The surface covered by the starting nanobody combines an acidic, proline-containing loop near the target's N-terminus, part of a helix, and a second loop bearing a tryptophan. The target is an ATP-grasp domain-containing protein from Bacillales, possibly a single domain of it. All structures and binding effects described here come from computation, and none has been measured.

Target sequence: MKLLFCSDPLNDRQVDPEYEMEYNMAKELSIPVELVSLESLLEGNSSKAIKRIPTSESQETVIYRGWMMKPAYYEQLYNALTIKNLFLINSPEAYVYGHYFPNSYEVIQAATPLSIWLDIESLHEGLEPIHEKLNVFGSRPIIIKDYVKSRKHEWEEACYIPDASDKHQVQYVVGNLIERQGEELSGGVVFREYIELEHLSKHPKSGMPLE

Starting nanobody: QVQLVESGGGSVQAGGSLRLSCAASGNSLSDFNVGWFRQAPGKEREGVAALFSLFRRTYYADSVKGRFTVSLDNAKNTVYLQMNSLKPEDTALYYCAAREPDLFVMTVGPSSMKYWGQGTQVTVSA

Residues are numbered sequentially along each chain, without an antibody numbering scheme. In the binder's CDR2, Tyr59 lies along the target's Asp8, Pro9, Leu10 and Pro17 and hydrogen-bonds to Asp16, while Arg57 forms a salt bridge with target Glu18. In CDR3, Met106 rests on target Trp67, and Ser111 hydrogen-bonds to target Glu39 and Glu43. Each variant is built from and compared with the baseline, the best design up to that point.

## Variant 1: D31N, G109A

Together, D31N and G109A lower predicted affinity. Binder Asp31, in CDR1, has no stable target contact, whereas Gly109, in CDR3, grazes the target's Pro9, Leu10 and Glu39. The variant yields no reliable pose. Even a methyl group may crowd position 109, although the two changes cannot be separated.

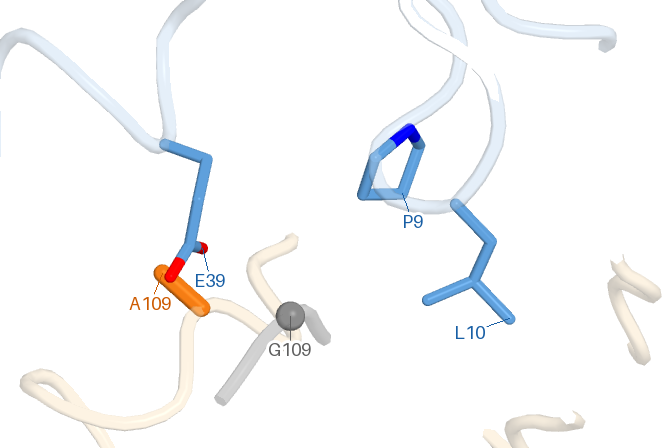
G109A, overlaid on the baseline pose near target Pro9, Leu10 and Glu39, with the old side chain gray, the new one orange and target residues blue. Throughout, dashed lines are the polar contacts of just the one model drawn; the text counts only contacts that most of the models share.

## Variant 2: G109S, P110L

The G109S and P110L changes seem to hurt predicted binding badly. Both original CDR3 residues lightly touch target Glu39, and the variant cannot be placed with confidence. Glycine permits unusual backbone angles and proline restricts them, so replacing both may reshape the turn leading to binder Ser111.

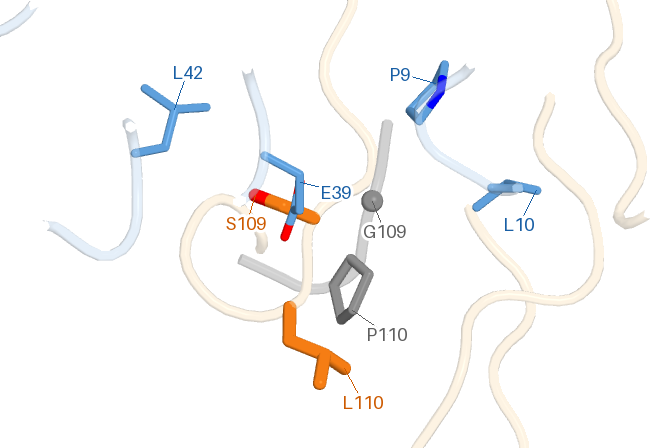
G109S and P110L, overlaid on the baseline pose near target Pro9, Leu10, Glu39 and Leu42.

## Variant 3: L54K, M106P

When L54K and M106P enter the binder, predicted affinity rises. Position 54, in CDR2, has no stable contact as either residue, and Pro106 rests on target Trp67 as methionine did. The pose shifts: binder Val105 gains packing against target Leu38 and Trp67, while binder Phe55 leaves target Glu18 and binder Phe104 leaves target Lys70. Proline may set CDR3 in a favorable shape, but its effect is not isolated. Both changes pass into the baseline.

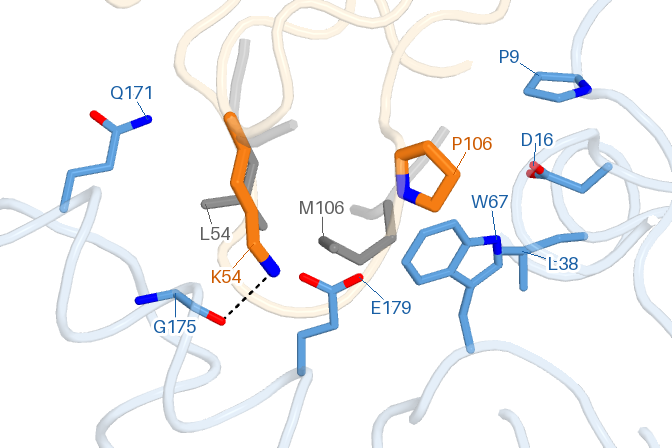
L54K and M106P, with the old binder overlaid on the new pose, near target Leu38, Trp67 and Gln171.

## Variant 4: F55S, G109R

The F55S, G109R variant is modelled as a far worse binder than the baseline, with no dependable pose. Binder Phe55 covers target Trp67 in the baseline, and the Gly109 backbone now hydrogen-bonds to target Glu39. Serine gives up a nonpolar surface, and arginine, though complementary in charge to the glutamate, may be too large here.

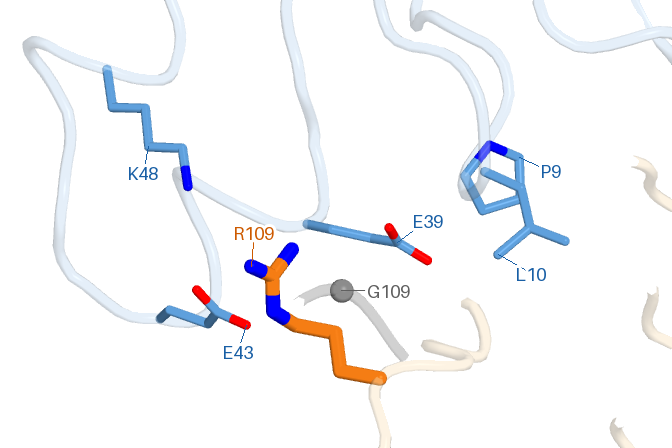
G109R near target Pro9, Leu10, Glu39 and Glu43.

## Variant 5: D31T, V105E

With D31T and V105E, predicted recognition of the target is poorer. Binder position 31 remains out of stable contact. Val105 packs against target Leu38 and Trp67, but its glutamate replacement only brushes target Lys70. The pose shifts, and binder Ser111 loses its hydrogen bond to target Glu43. A carboxylate probably suits this hydrophobic patch poorly.

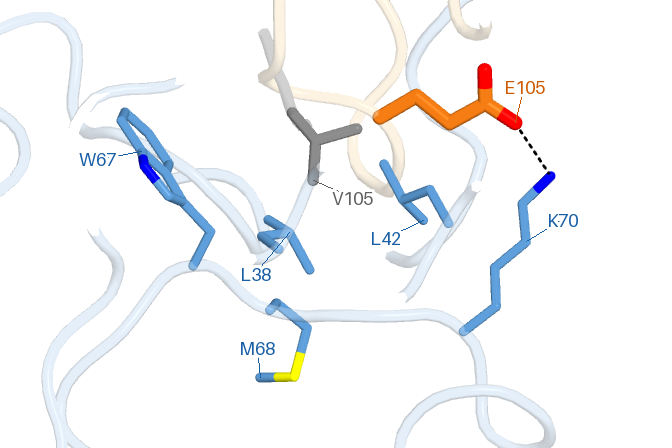
V105E near target Leu38, Trp67 and Lys70.

## Variant 6: F55I, F104S

The pairing of F55I with F104S reduces computed affinity. Binder Ile55 only skims target Trp67, and Ser104 loses the phenylalanine's contact with target Met68. In the shifted pose, binder Thr107 gains packing on target Glu39 and Leu42, and binder Val108 on target Leu10. These gains apparently do not offset the missing rings and the further loss of the binder's Val105 contact with Trp67 and Ser111 side-chain bond to Glu39.

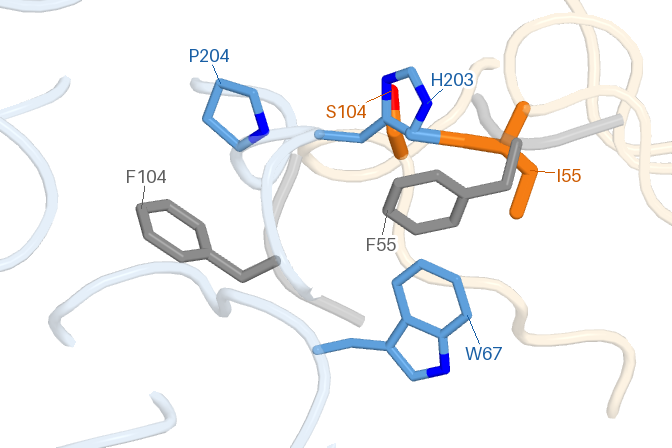
F55I and F104S, with the old binder overlaid on the new pose, near target Trp67, His203 and Pro204.

## Variant 7: Y59N, F104I

The Y59N and F104I changes appear to damage predicted binding severely, and no credible pose emerges. Binder Tyr59 both packs along the target's N-terminal loop and hydrogen-bonds to its Asp16. Asparagine is probably too short to do both. The ring that binder Phe104 lays on target Met68 is removed as well.

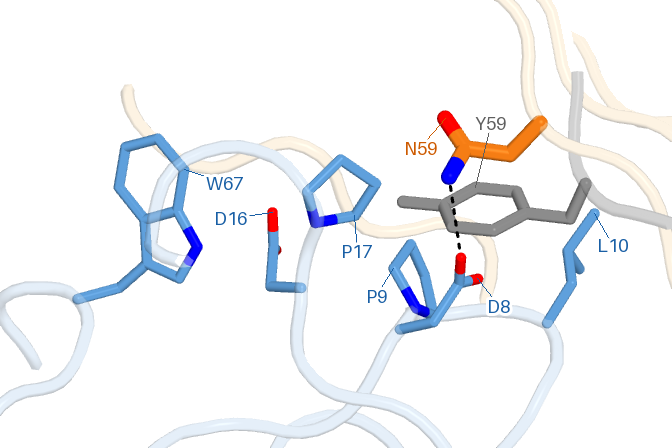
Y59N near target Asp8, Pro9, Leu10, Asp16 and Pro17.

## Variant 8: P106L, G109D

When the binder carries P106L and G109D, predicted affinity falls steeply and the pose becomes uncertain. Leucine removes the backbone constraint of Pro106, which sits on target Trp67. Aspartate adds a negative side chain where the Gly109 backbone bonds to target Glu39. Either could unsettle CDR3.

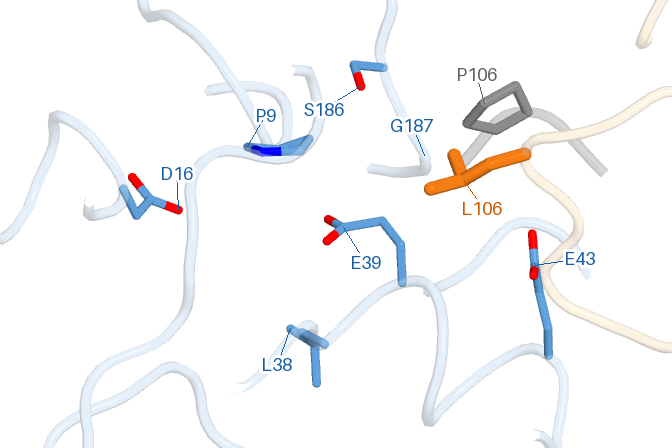
P106L near target Pro9, Asp16, Leu38 and Glu39.

## Variant 9: R57K, P106T

The R57K, P106T variant looks much weaker than the baseline in prediction and has no trustworthy pose. Binder Arg57 packs against target Glu18 and forms a salt bridge with it. Lysine keeps the charge but lacks the broad guanidinium group. Threonine also replaces the proline on target Trp67, so the loss cannot be assigned to either change.

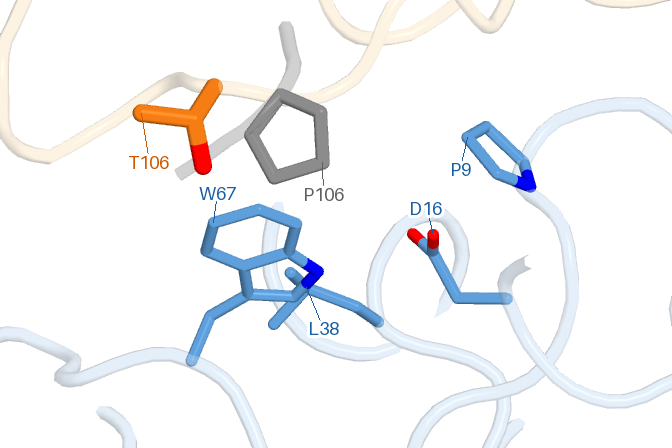
P106T, overlaid on the baseline pose near target Pro9, Asp16, Leu38 and Trp67.

## Variant 10: Y59W, G109F

With Y59W and G109F, modelled recognition is far poorer, and the binder cannot be reliably placed. Tryptophan keeps position 59 aromatic but is larger and lacks tyrosine's hydroxyl, the likely partner of target Asp16. Phenylalanine adds a ring where the binder's backbone approaches target Glu39, and may be enough to explain the result.

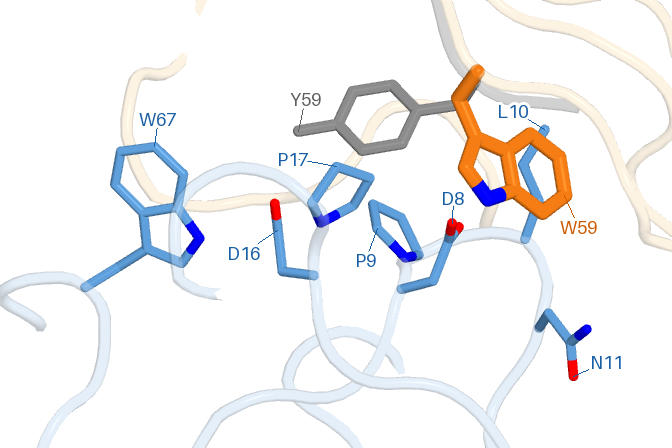
Y59W, overlaid on the baseline pose near target Pro9, Leu10, Asp16 and Pro17.

## Variant 11: Y59I, G109N

Combining Y59I and G109N sharply lowers predicted affinity and leaves the pose unresolved. Isoleucine offers neither a flat ring for the target's loop nor a side-chain hydrogen bond for its Asp16. Asparagine can often adopt glycine-like backbone angles, but any such benefit next to target Glu39 is not evident in this pairing.

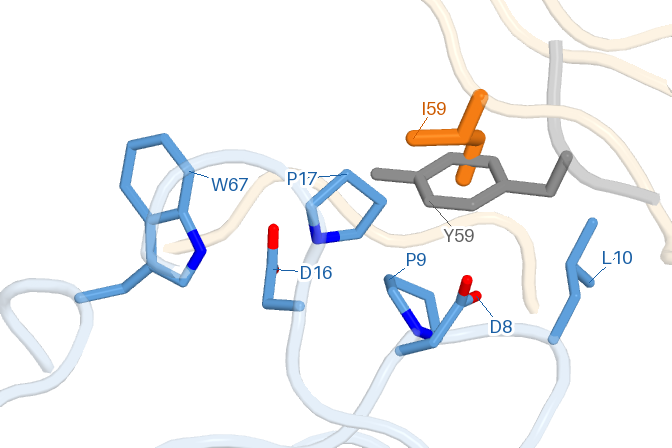
Y59I near target Asp8, Pro9, Leu10, Asp16 and Pro17.

## Variant 12: Y59N, P101R

The Y59N and P101R changes seem to hurt computed binding greatly, with no convincing pose. Binder Pro101, in CDR3, has no stable target contact to lose. Removal of the tyrosine from the target's N-terminal loop is the simpler explanation, although arginine could also alter the shape of CDR3.

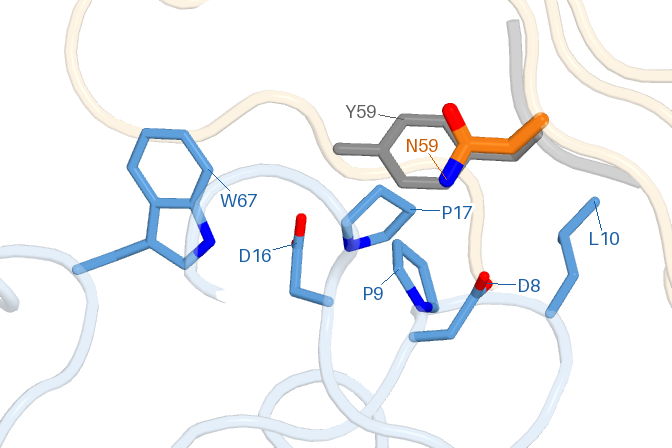
Y59N, overlaid on the baseline pose near target Asp8, Pro9, Asp16 and Pro17.

## Variant 13: E100R, P106F

When E100R and P106F are introduced, predicted affinity drops markedly and no pose is well supported. Binder Glu100 makes no lasting target contact, so contacts say little about its charge reversal. Phenylalanine could in principle stack on target Trp67, but may not preserve the loop shape that Pro106 provides.

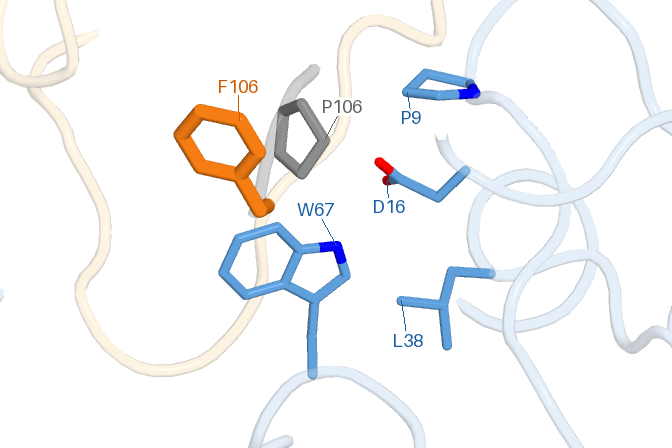
P106F near target Pro9, Asp16, Leu38 and Trp67.

## Variant 14: F104Y, V108L

The F104Y, V108L variant is predicted to bind less well than the baseline. Binder Tyr104 retains target Met68 and also reaches Val148, and binder Leu108 packs on target Pro9 as valine did. However, binder Val105 loses target Trp67. The larger side chains may nudge CDR3 away from the tryptophan, at a cost exceeding the added contact.

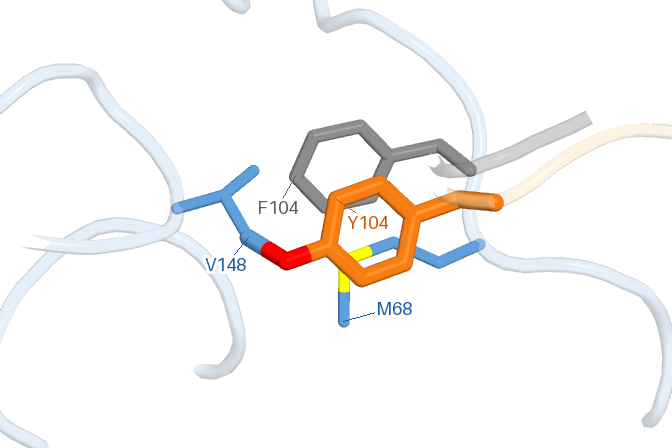
F104Y, with the old binder overlaid on the new pose, near target Met68 and Val148.

## Variant 15: D31Y, A50R

With D31Y and A50R, predicted recognition is much poorer and the placement is unreliable. Binder Asp31 has no stable contact, while Ala50, in CDR2, just reaches target Leu10. A long, charged arginine may crowd that leucine, though a contribution from the tyrosine cannot be excluded.

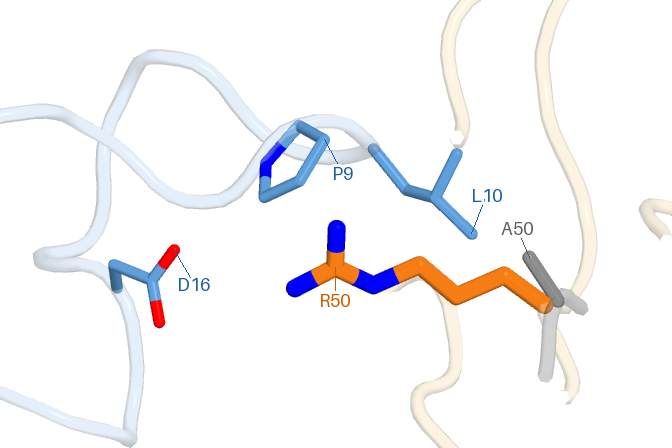
A50R, overlaid on the baseline pose near target Pro9, Leu10 and Asp16.

## Variant 16: R57V, Y59N

Together, R57V and Y59N greatly reduce modelled affinity, and the pose is indeterminate. Valine cannot form the salt bridge that binder Arg57 makes with target Glu18, and asparagine removes the ring lying along the same target loop. CDR2 probably loses most of its hold there.

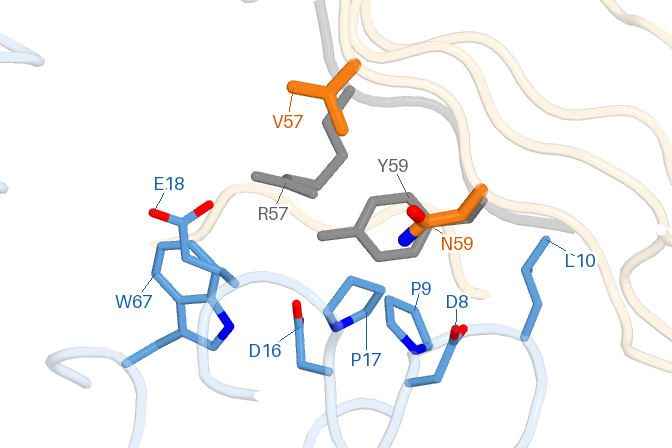
Y59N and R57V, overlaid on the baseline pose near target Pro9, Asp16, Pro17 and Glu18.

## Variant 17: K54N, P101M

The K54N and P101M changes seem to help predicted binding. Neither original residue has a stable contact. Asn54 now packs against and hydrogen-bonds to target Gln171, while Met101 packs on target Leu127 and forms a backbone-to-backbone hydrogen bond with Gly126. Unlike proline, methionine has a backbone NH available for such bonding.

The binder's Ser30 backbone also bonds to target Gln171, and its Asp102 to target His124, although its Val105 loses target Trp67. Engaging these additional helices plausibly explains the gain. Both changes join the baseline.

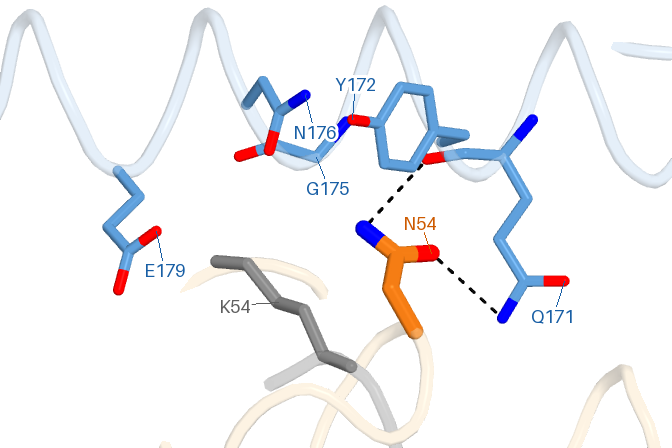
K54N near target Gln171, Tyr172, Gly175 and Asn176.

## Variant 18: N54I, F55M

When N54I and F55M are put into the binder, predicted affinity rises. Ile54 gives up the hydrogen bond to target Gln171 but packs against both Gln171 and Gly175, and the binder's Ser30 bond is also lost. Phe55 only grazes target Gln171 in the current baseline, whereas Met55 packs against Trp67, Ile178 and Glu179. Nonpolar coverage of the helix, with a flexible methionine reaching across to the tryptophan, appears to outweigh the lost bonds. Both changes are retained.

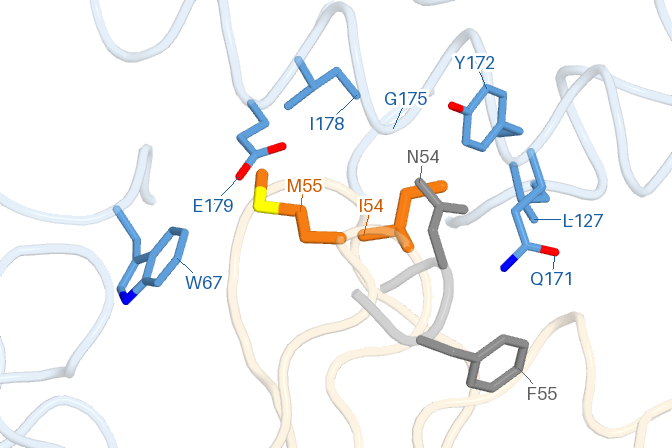
N54I and F55M near target Trp67, Gln171, Gly175, Ile178 and Glu179.

## Overall best design

Variant 18 is the best design, differing from the start by L54I, F55M, P101M and M106P. It is predicted to bind far better than the starting nanobody, and its modelled interface is moderately confident.

Final nanobody: QVQLVESGGGSVQAGGSLRLSCAASGNSLSDFNVGWFRQAPGKEREGVAALFSIMRRTYYADSVKGRFTVSLDNAKNTVYLQMNSLKPEDTALYYCAAREMDLFVPTVGPSSMKYWGQGTQVTVSA

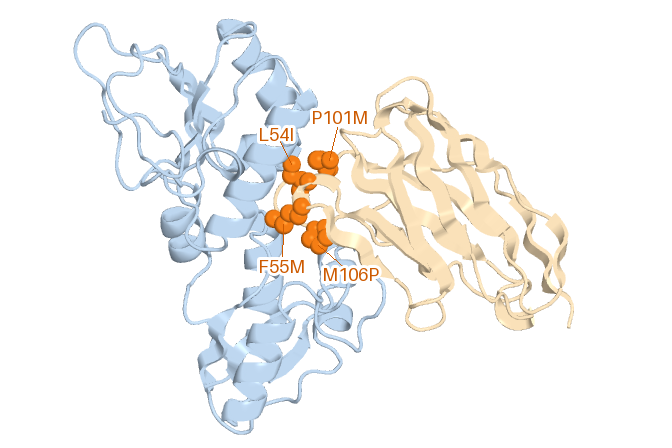
The final complex, with the target pale blue, the binder pale orange and side chains that differ from the start as orange spheres.

## What the predictions favor

Because every variant carries paired changes, preferences at single positions are inferences. Along the target's acidic loop, the predictions favor binder Tyr59, for its ring and its bond to Asp16, and Arg57, which finally forms salt bridges with both Glu18 and Glu179. Binder Asp62 adds hydrogen bonds to target Asn11 and Gln14. At the target helix bearing Leu38 and Leu42, they favor nonpolar Val105, Pro106 bridging Leu38 and Trp67, and side-chain-free Gly109, followed by Ser111 and Ser112 to bond with the neighboring glutamates.

The remaining surface favors mostly hydrophobic side chains. Binder Ile54 and Met55 cover the target helix from Gln171 to Glu179, where binder Arg56 also bonds to Asn176. Binder Met101 and Leu103 pair nonpolar packing with backbone bonds around target Leu123 to Leu127, and Phe104 nestles among target Met68, Ile120, Leu123, His124, Ile178 and Leu185.

The predictions argue against any tested side chain at binder position 109, replacing Tyr59, Arg57, Phe104 or Pro106, and placing an acid at 105 or a large charged residue at 50. Binder Asp31 ends up near the like charge of target Glu128, but its replacements were tried only in earlier baselines, so the value of removing that charge remains unknown.